Scientist: The surface this antibody Fv covers is mostly beta strand, with aromatic, aliphatic and charged side chains. It belongs to a DUF1508 domain-containing protein from a viral metagenome.

Target: MTNNYKQKWHRVKIEGFFCYSLKISENFIFQIEPTNDGEYLIWFAAHGWLHEFLVVKSFKSAKSICNEIAIIIKNIRKIK

Starting binder: VH: QVQLVQSGAEVKKPGASVKVSCKASGYTFTDSVMHWVRQAPGQRLEWMGWIGLRLGSTRYSQKFQDRVTITRDTSTTTAYMELSSLRSEDTAVYYCALPSPSLKSNELGIWGQGTMVTVSS VL: DIVMTQSPDSLAVSLGERATINCKSSQSILYEPYNKNSLAWYQQKPGQPPNLLIYWASTRVSGVPDRFSGSGSGTDFTLTISSLQAEDVAVYYCHQNLYDPLTFGGGTKVEIK

This is the structural model for those sequences.
């Protein structure tokens, strides 16, 4: 990793739950949402369209995955 | 282009269950999220929940959490909403809806024709 | 739950005149990553499903006539029909899709005077 980007997560309260969004650019966002089964769904938004990306068992893992991918995307697109 | 075709009207007794189907065509089924929204006669629209069509993840409105089950079958490109323990206040038109791919937004641009469910004694 | 409050409940407007519909959310519906309000307007005619007109408070869906416009900020939003046409007779709903449960306004019935 040649980029030491600090990831800024936004917390949003929804019906007593917190969802988290990580903006990579104007067009690319990760969003983490709890599921009915106590897992975490990672959404990937590209140009405003949400895609189910992954379901993982812990929030910590969800954030870690999104942070690593965000660094890769920013390096490829030269977003510093 | 994208079409959502729902199952036909149903008449049910209180305490029964209903399962409404929504068949999708004209797009890649697994690229989207299916919402279920109902509307009682003369009332506002009421969101019930959604299902992610790729992974099958669900989120239900807390109001319906104990009674609603949303599923999908990727082989038939069909989503289902089942509501149990029906009451007279569950009489409504039930819609499936999708975000439109062309909008680049999660707002519901594509709607099924609606399924009238009547619950009467 | 976020309550979406519309006014008026009904509105009678002469053909070609301006119709104005207000919507108030019980709290902010700003989606901070995009800095845009997660507010939509739907049109519903009798016996039909809702039809999306405007999203992100002010972005018109392609094919929706220019006479429809959305505005507002904070918790106060407005749908304006600048020159009412006969085909605009419908019930209009505002909608927030930021917080679960997703919630709709009570509707505003627009009629020809």
């Amino acid at each position: 990793m040649t980029n030491n980007y600090k990831q800024k997560w936004h917390r949003v309260k929804i019906e007593g739950f917190f969802c988290y969004s990580l903006k990579i650019s104007e067009n690319f966002i990760f969003q983490i949402e709890p599921t009915n089964d106590g897992e975490y769904l990672i959404w990937f938004a590209a140009h405003g369209w949400l895609h189910e990306f992954l379901v993982v068992k812990s929030f910590k893992s969800a954030k870690s995955i999104c942070n690593e991918i965000a660094i890769i995307i920013k390096n490829i697109r030269k977003i510093k | 282009q994208v079409q959502l075709v729902q199952s036909g009207a149903e008449v049910k007794k209180p305490g029964a269950s209903v399962k409404v189907s929504c068949k999708a065509s004209g797009y890649t089924f697994t690229d989207s999220v299916m919402h279920w929204v109902r509307q009682a006669p003369g009332q506002r629209l009421e969101w019930m929940g959604w299902i992610g069509l790729r992974l099958g993840s669900t989120r239900y409105s807390q109001k319906f959490q104990d009674r609603v089950t949303i599923t999908r079958d990727t082989s038939t490109t069909t989503a289902y909403m089942e509501l149990s323990s029906l009451r007279s206040e569950d009489t409504a038109v039930y819609y499936c809806a999708l975000p439109s791919p062309s909008l680049k937004s999660n707002e519901l641009g594509i709607w099924g024709q609606g399924t009238m469910v009547t619950v009467s004694s | 739950d976020i309550v979406m409050t519309q006014s008026p409940d009904s509105l009678a407007v002469s053909l070609g005149e301006r119709a104005t519909i207000n919507c108030k959310s019980s709290q902010s519906i700003l989606y901070e990553p995009y800095n845009k309000n997660s507010l939509a307007w739907y049109q519903q005619k009798p016996g039909q499903p809702p039809n999306l007109l405007i999203y992100w408070a002010s972005t018109r869906v392609s094919g929706v006539p220019d006479r429809f416009s959305g505005s507002g900020s904070g918790t106060d939003f407005t749908l304006t029909i600048s020159s009412l046409q006969a085909e605009d007779v419908a019930v209009y709903y505002c909608h927030q899709n930021l917080y679960d449960p997703l919630t709709f306004g009570g509707g505003t019935k627009v009629e020809i005077k």

Colleague: Every structure here is computed, as is every verdict on whether binding rises, falls or holds. Numbering runs sequentially along each chain. Residues marked heavy or light are the binder's, and the rest are the target's.

Scientist: The first step swaps heavy arginine 59 to glutamine and heavy proline 101 to arginine. Is association predicted to be disrupted?

Colleague: The start has no reliable pose, so their original contacts are unknown. Yes, it is disrupted, and the pose remains too uncertain to say why.

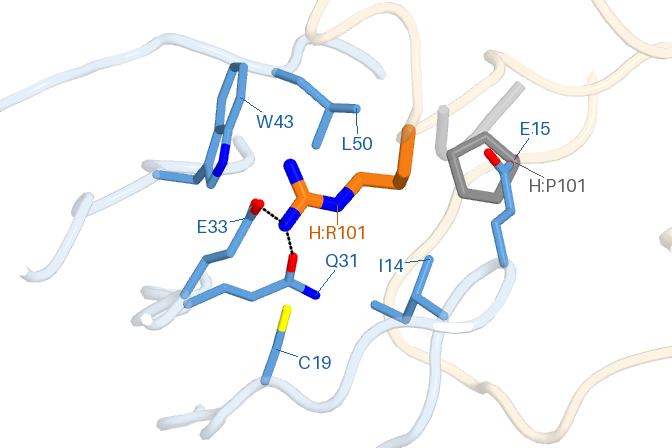
Heavy proline 101 to arginine, overlaid near target Glu33, Trp43 and Leu50, with the old side chain gray, the new orange and the target blue. In every panel, a dashed line is a polar contact in that particular model; the text follows the consensus of the predictions, so the two can differ.

Scientist: If heavy arginine 59 to glutamine came with light proline 101 to isoleucine, would predicted binding suffer?

Colleague: Yes, it would, again without a dependable pose. Both steps remove heavy Arg59, but neither isolates it.

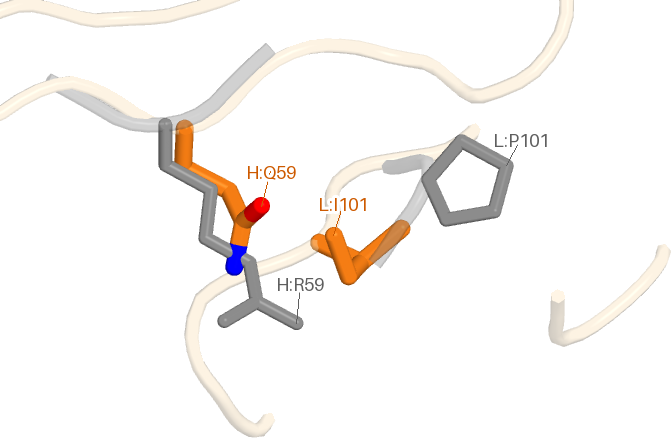
Heavy arginine 59 to glutamine and light proline 101 to isoleucine, overlaid, with no target residues drawn.

Scientist: Take heavy tryptophan 50 to tyrosine with heavy proline 99 to valine. Stronger or weaker in the model?

Colleague: Neither; about equal, with no trustworthy contacts before or after. The start remains the parent sequence.

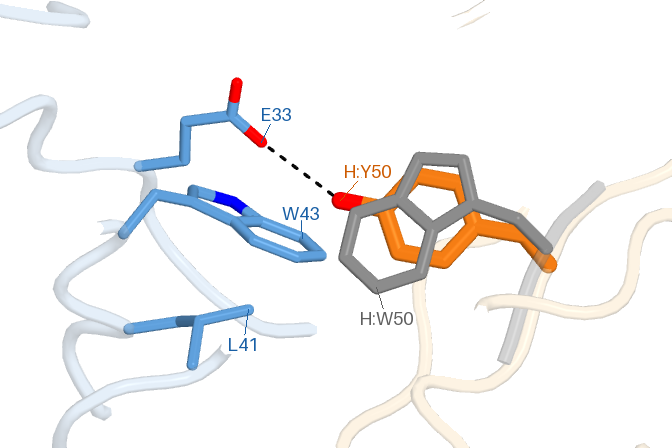
Heavy tryptophan 50 to tyrosine, with target Glu33, Leu41 and Trp43.

Scientist: Is light proline 101 to lysine, alone in CDR-L3, predicted to give the better binder?

Colleague: Yes, far better, and it becomes the parent sequence. A confident pose appears, with light Lys101 against Ile14 and Glu15, forming a salt bridge to the latter. Charge pairing may help, as may freeing the loop from proline's rigid ring.

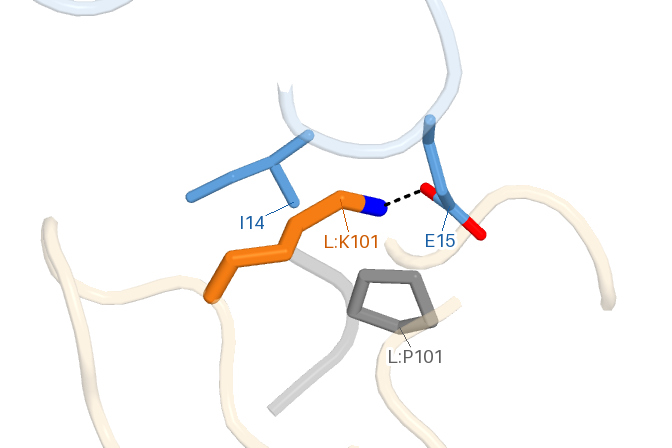
Light proline 101 to lysine, overlaid beside target Ile14 and Glu15.

Scientist: Next come heavy leucine 55 to arginine and heavy glycine 56 to threonine, in CDR-H2. The leucine lies against Glu52 and Leu54, its backbone hydrogen-bonding to Glu52, which the glycine grazes. What affinity change is expected?

Colleague: A large decrease, and the pose turns uncertain. Losing hydrophobic packing or straining a glycine turn could each explain it.

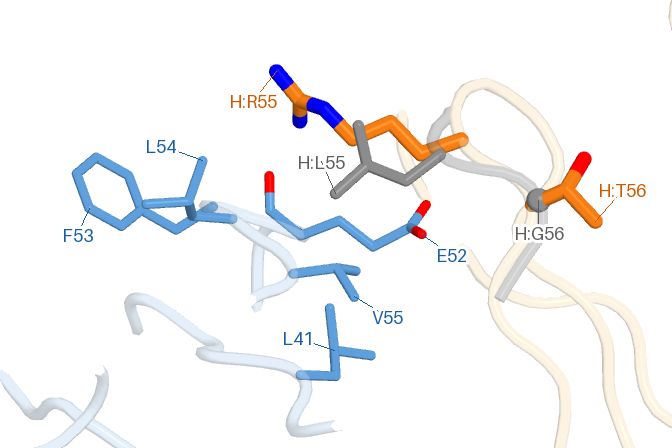
Heavy leucine 55 to arginine and glycine 56 to threonine, overlaid near target Glu52 and Leu54.

Scientist: In CDR-H3, heavy proline 101 to lysine and heavy asparagine 106 to glutamate replace residues resting on Trp49 and Leu50, respectively. Is that a predicted gain of binding?

Colleague: No, it is neutral. Both replacements keep those partners, though light Pro33 leaves His10. These positions seem to tolerate charge.

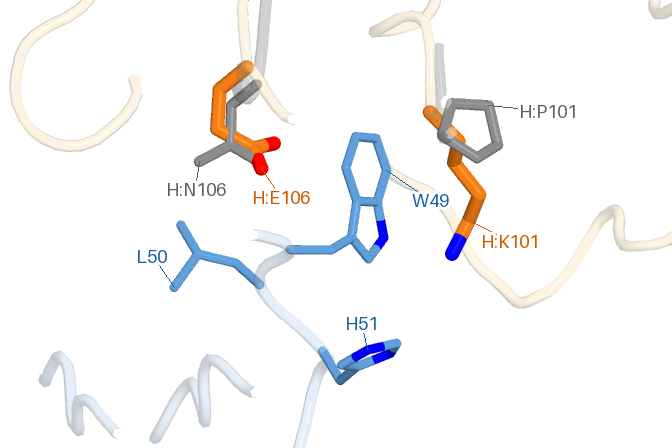
Heavy proline 101 to lysine and asparagine 106 to glutamate, with target Trp49 and Leu50.

Scientist: Heavy Arg59 forms a salt bridge with Glu33. Does heavy arginine 59 to glutamine, alone, disrupt the modelled association?

Colleague: Yes, severely, leaving no reliable pose. The acidic light Asp100 also sits near Glu33, so the arginine probably offsets their repulsion.

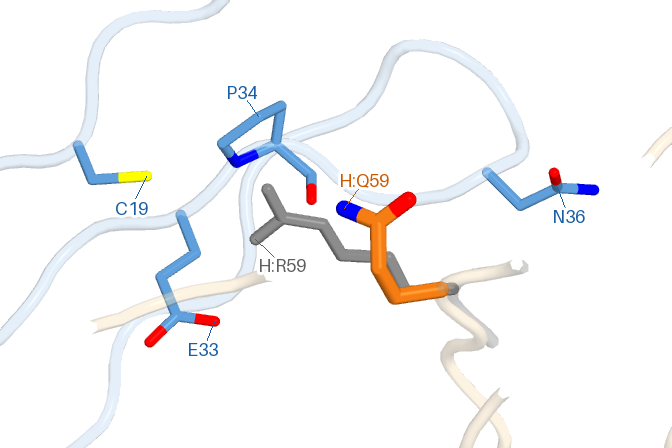
Heavy arginine 59 to glutamine, overlaid near target Glu33 and Pro34.

Scientist: Heavy Asp31, in CDR-H1, hydrogen-bonds to Trp49 and His51, and heavy Arg54 to the backbone of Glu52 and Phe53. With heavy aspartate 31 to asparagine and heavy arginine 54 to lysine, would predicted binding suffer?

Colleague: No, it would hold steady. The asparagine only brushes its partners, while the lysine keeps the packing and its own backbone bond to Glu52. The lost hydrogen bonds appear dispensable.

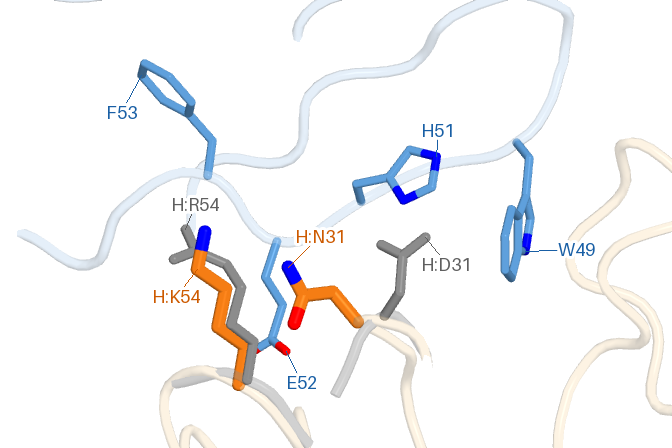
Heavy aspartate 31 to asparagine and arginine 54 to lysine, with target Trp49, His51, Glu52 and Phe53.

Scientist: And heavy proline 101 to arginine alone, where the proline touches Trp49? Stronger or weaker, as computed?

Colleague: About equal. Arginine also lies on Trp49, although heavy Asp31 and heavy Pro99 lose their hold there. Proline, lysine and arginine all apparently serve.

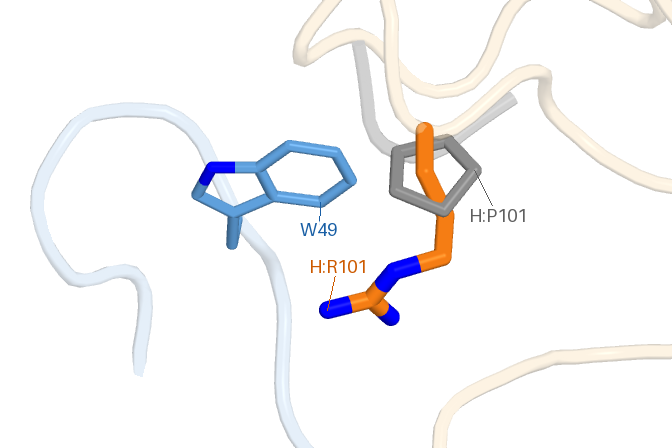
Heavy proline 101 to arginine, beside target Trp49.

Scientist: Now pair heavy arginine 59 to glutamine with light aspartate 100 to leucine, replacing both charges near Glu33. Is this predicted to be the better binder?

Colleague: Yes, and it is the new parent sequence. Light Leu100 packs against Trp43 and Leu50. Heavy Gln59 meets Phe17 and hydrogen-bonds to Pro34's backbone, while light Lys101 trades Glu15 for Phe17. Since the glutamine alone is so costly, the leucine makes the difference, probably by replacing repulsion with hydrophobic contact.

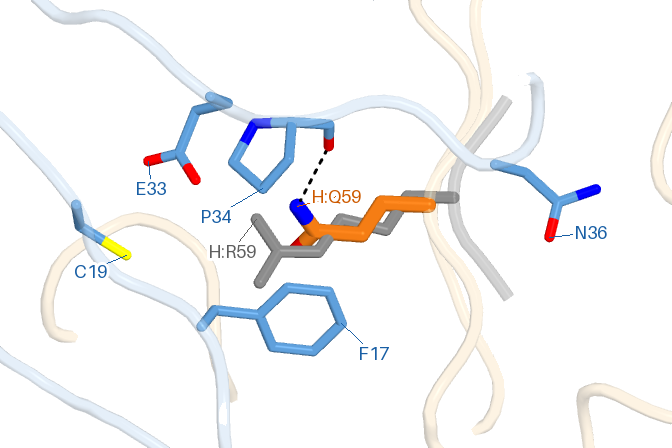
Heavy arginine 59 to glutamine, with target Phe17, Glu33 and Pro34.

Scientist: What affinity change is expected from heavy valine 33 to methionine, on Trp43, with heavy glutamine 59 to isoleucine, at Phe17 and Pro34?

Colleague: None to speak of. Methionine stays on Trp43, isoleucine shifts to Thr35, and heavy Tyr60 gains a backbone bond to Asn36. The new contacts may balance the old.

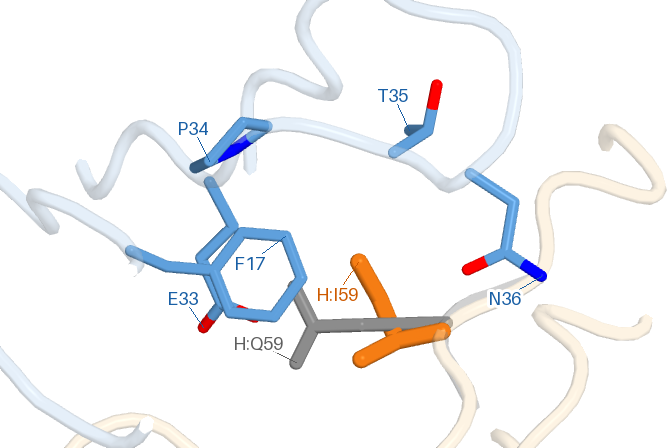
Heavy glutamine 59 to isoleucine, with target Phe17, Pro34 and Thr35.

Scientist: Consider heavy arginine 54 to tryptophan, at Glu52 and Phe53, with light tyrosine 31 to phenylalanine, where the tyrosine in CDR-L1 hydrogen-bonds to Gln31. A predicted gain?

Colleague: No, binding is neutral. Tryptophan keeps the backbone bond to Glu52, which may matter more than the side chain. Phenylalanine nestles against Ser21, Ile29 and Gln31, so the hydroxyl seems optional.

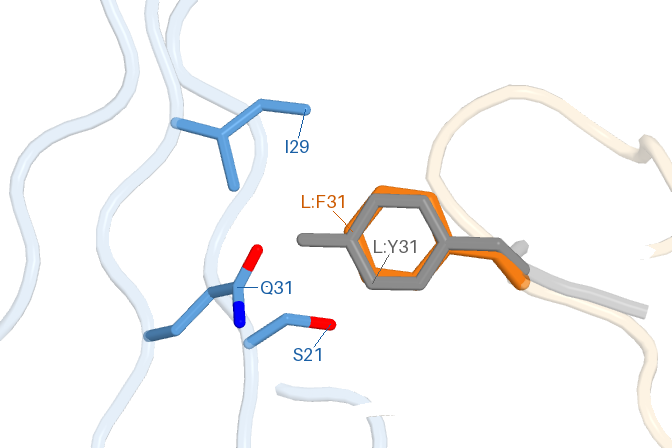
Light tyrosine 31 to phenylalanine, with target Ser21, Ile29 and Gln31.

Scientist: Heavy Gly52 skims Trp43 and Glu52, and light Leu100 sits on Trp43 and Leu50. Do heavy glycine 52 to tyrosine and light leucine 100 to tyrosine disrupt the predicted association?

Colleague: Yes, badly. The heavy tyrosine reaches Leu41, Trp43 and Phe53, and the light one touches Trp43 and bonds to His51. But heavy Trp50 loses Trp43, and heavy Asp31 its bond to His51. The rings probably crowd this area, though either could be responsible.

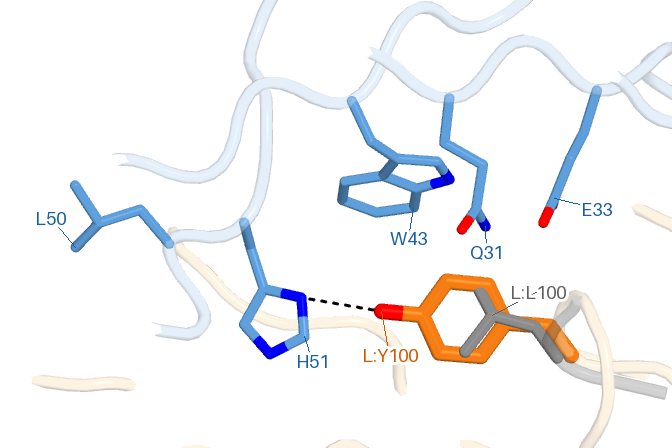
Light leucine 100 to tyrosine, with target Trp43, Leu50 and His51.

Scientist: Heavy Tyr27 hardly reaches Trp49. Light Tyr99 covers Val12, Ile14, Cys19, Tyr20, Ser21 and Gln31, hydrogen-bonding to Ser21. With heavy tyrosine 27 to leucine and light tyrosine 99 to histidine, would modelled binding suffer?

Colleague: Yes, it would. The leucine makes no lasting contact, and the histidine bonds to Glu33 but loses Val12 and Ser21. Its smaller ring plausibly fills the patch less well.

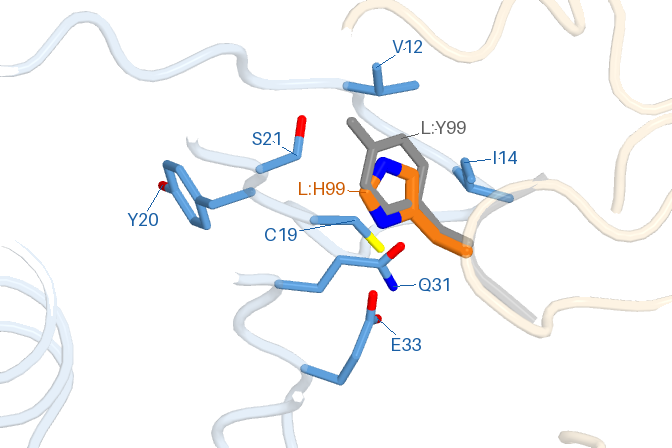
Light tyrosine 99 to histidine, with target Val12, Ile14, Ser21 and Glu33.

Scientist: Try heavy leucine 53 to lysine, whose backbone bonds to Glu52, with heavy serine 57 to tyrosine, against Thr35. Predicted stronger or weaker?

Colleague: Weaker. The lysine adds a bond to Leu50's backbone, and the tyrosine reaches Val55 and bonds to Glu39. Meanwhile heavy Trp50 loses Leu41 and heavy Asp31 its bond to His51. The contacts offer no clear explanation.

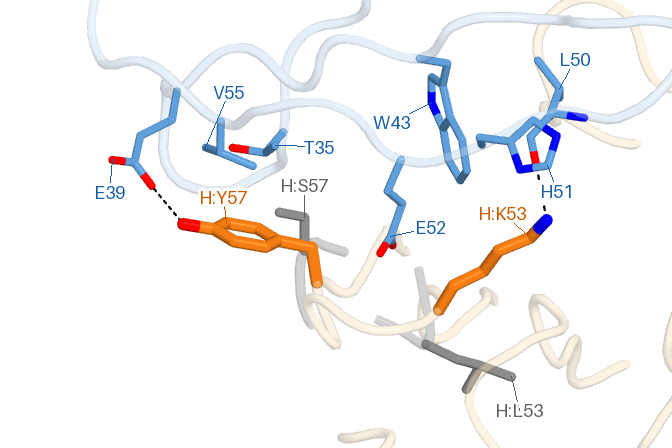
Heavy leucine 53 to lysine and serine 57 to tyrosine, with target Thr35, Glu39, Leu50 and Glu52.

Scientist: Next are heavy tyrosine 27 to glutamate, at the fringe of Trp49, and light lysine 101 to isoleucine. That lysine now touches Ile14 and Phe17 and pairs with Glu33. Is the variant predicted to be better?

Colleague: Yes, and it becomes the parent sequence. The glutamate has no stable partner, while the isoleucine packs against Ile14, Glu15 and Phe17. Hydrophobic fit may outweigh the salt bridge, but neither swap is isolated.

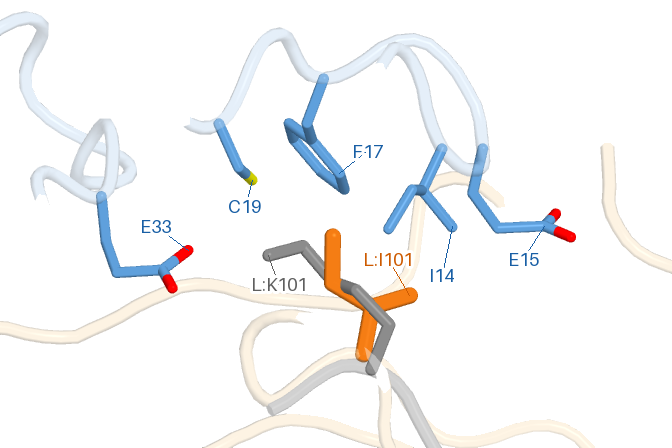
Light lysine 101 to isoleucine, with target Ile14, Glu15, Phe17 and Glu33.

Scientist: What affinity change is expected from light isoleucine 101 to proline, at that same patch?

Colleague: A large decrease, with no dependable pose. Proline probably constrains the loop unfavorably, since lysine and isoleucine both work. Isoleucine does not rescue the second step, though, where heavy Gln59 accompanies light Asp100.

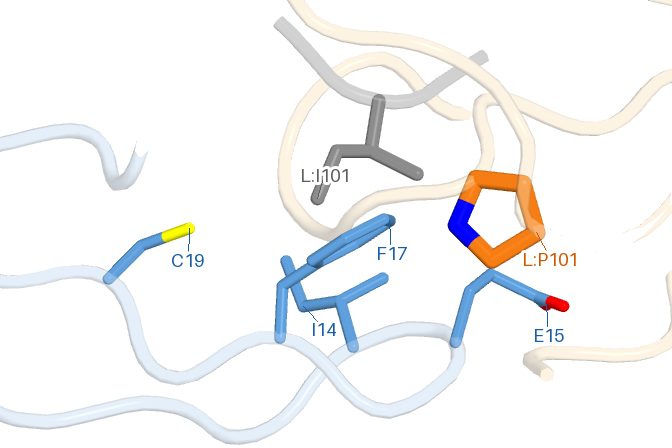
Light isoleucine 101 to proline, overlaid near target Ile14, Glu15 and Phe17.

Scientist: Take light tyrosine 31 to leucine, at Gln31, with light tyrosine 99 to histidine, on the patch around Ser21. A predicted gain?

Colleague: No, a large loss. The leucine scarcely reaches Ser21 and Gln31, and the histidine loses both. Phenylalanine is tolerated at light 31, so this surface probably needs large aromatic rings, though the swaps' shares are unknown.

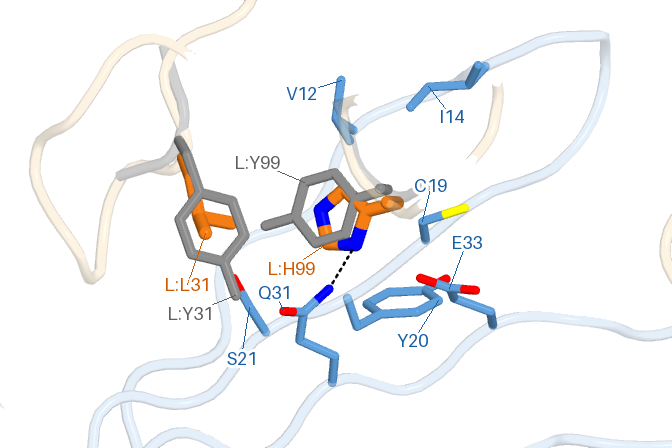
Light tyrosine 31 to leucine and tyrosine 99 to histidine, with target Ile14, Ser21 and Gln31.

Scientist: Which design comes out best overall?

Colleague: The one carrying heavy Glu27, heavy Gln59, light Leu100 and light Ile101. Its predicted binding is far better than the start's, with a confident interface.

Final binder: VH: QVQLVQSGAEVKKPGASVKVSCKASGETFTDSVMHWVRQAPGQRLEWMGWIGLRLGSTQYSQKFQDRVTITRDTSTTTAYMELSSLRSEDTAVYYCALPSPSLKSNELGIWGQGTMVTVSS VL: DIVMTQSPDSLAVSLGERATINCKSSQSILYEPYNKNSLAWYQQKPGQPPNLLIYWASTRVSGVPDRFSGSGSGTDFTLTISSLQAEDVAVYYCHQNLYLILTFGGGTKVEIK

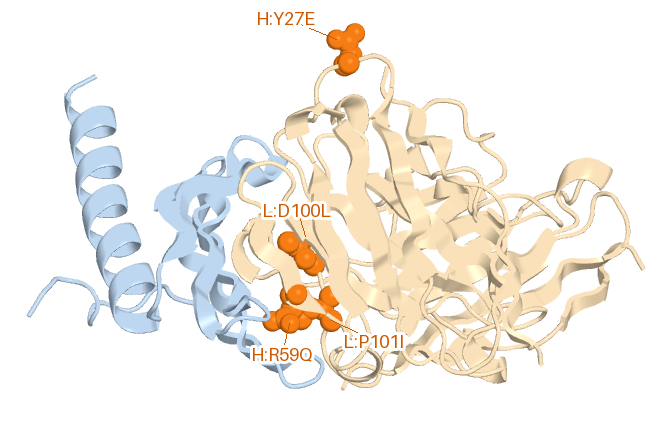
The final complex, with the target pale blue, the binder pale orange and changed side chains as orange spheres.

Scientist: So what does this target want?

Colleague: The predictions favor a largely hydrophobic CDR-L3: tyrosine at light 99 across Val12, Ile14 and Ser21, leucine at light 100 on Trp43 and Leu50, and isoleucine at light 101 against Ile14 and Phe17. They also favor an aromatic ring at light 31, heavy Trp50 resting on Leu41 and Trp43, and CDR-H2 backbone bonds to Glu52, with heavy Leu55 and heavy Gly56 retained. Heavy 54 and heavy 101 accept varied side chains.

They disfavor proline at light 101, an acid near Glu33 without a balancing positive charge, paired bulky rings around Trp43, and shrinking the tyrosines at light 31 and 99.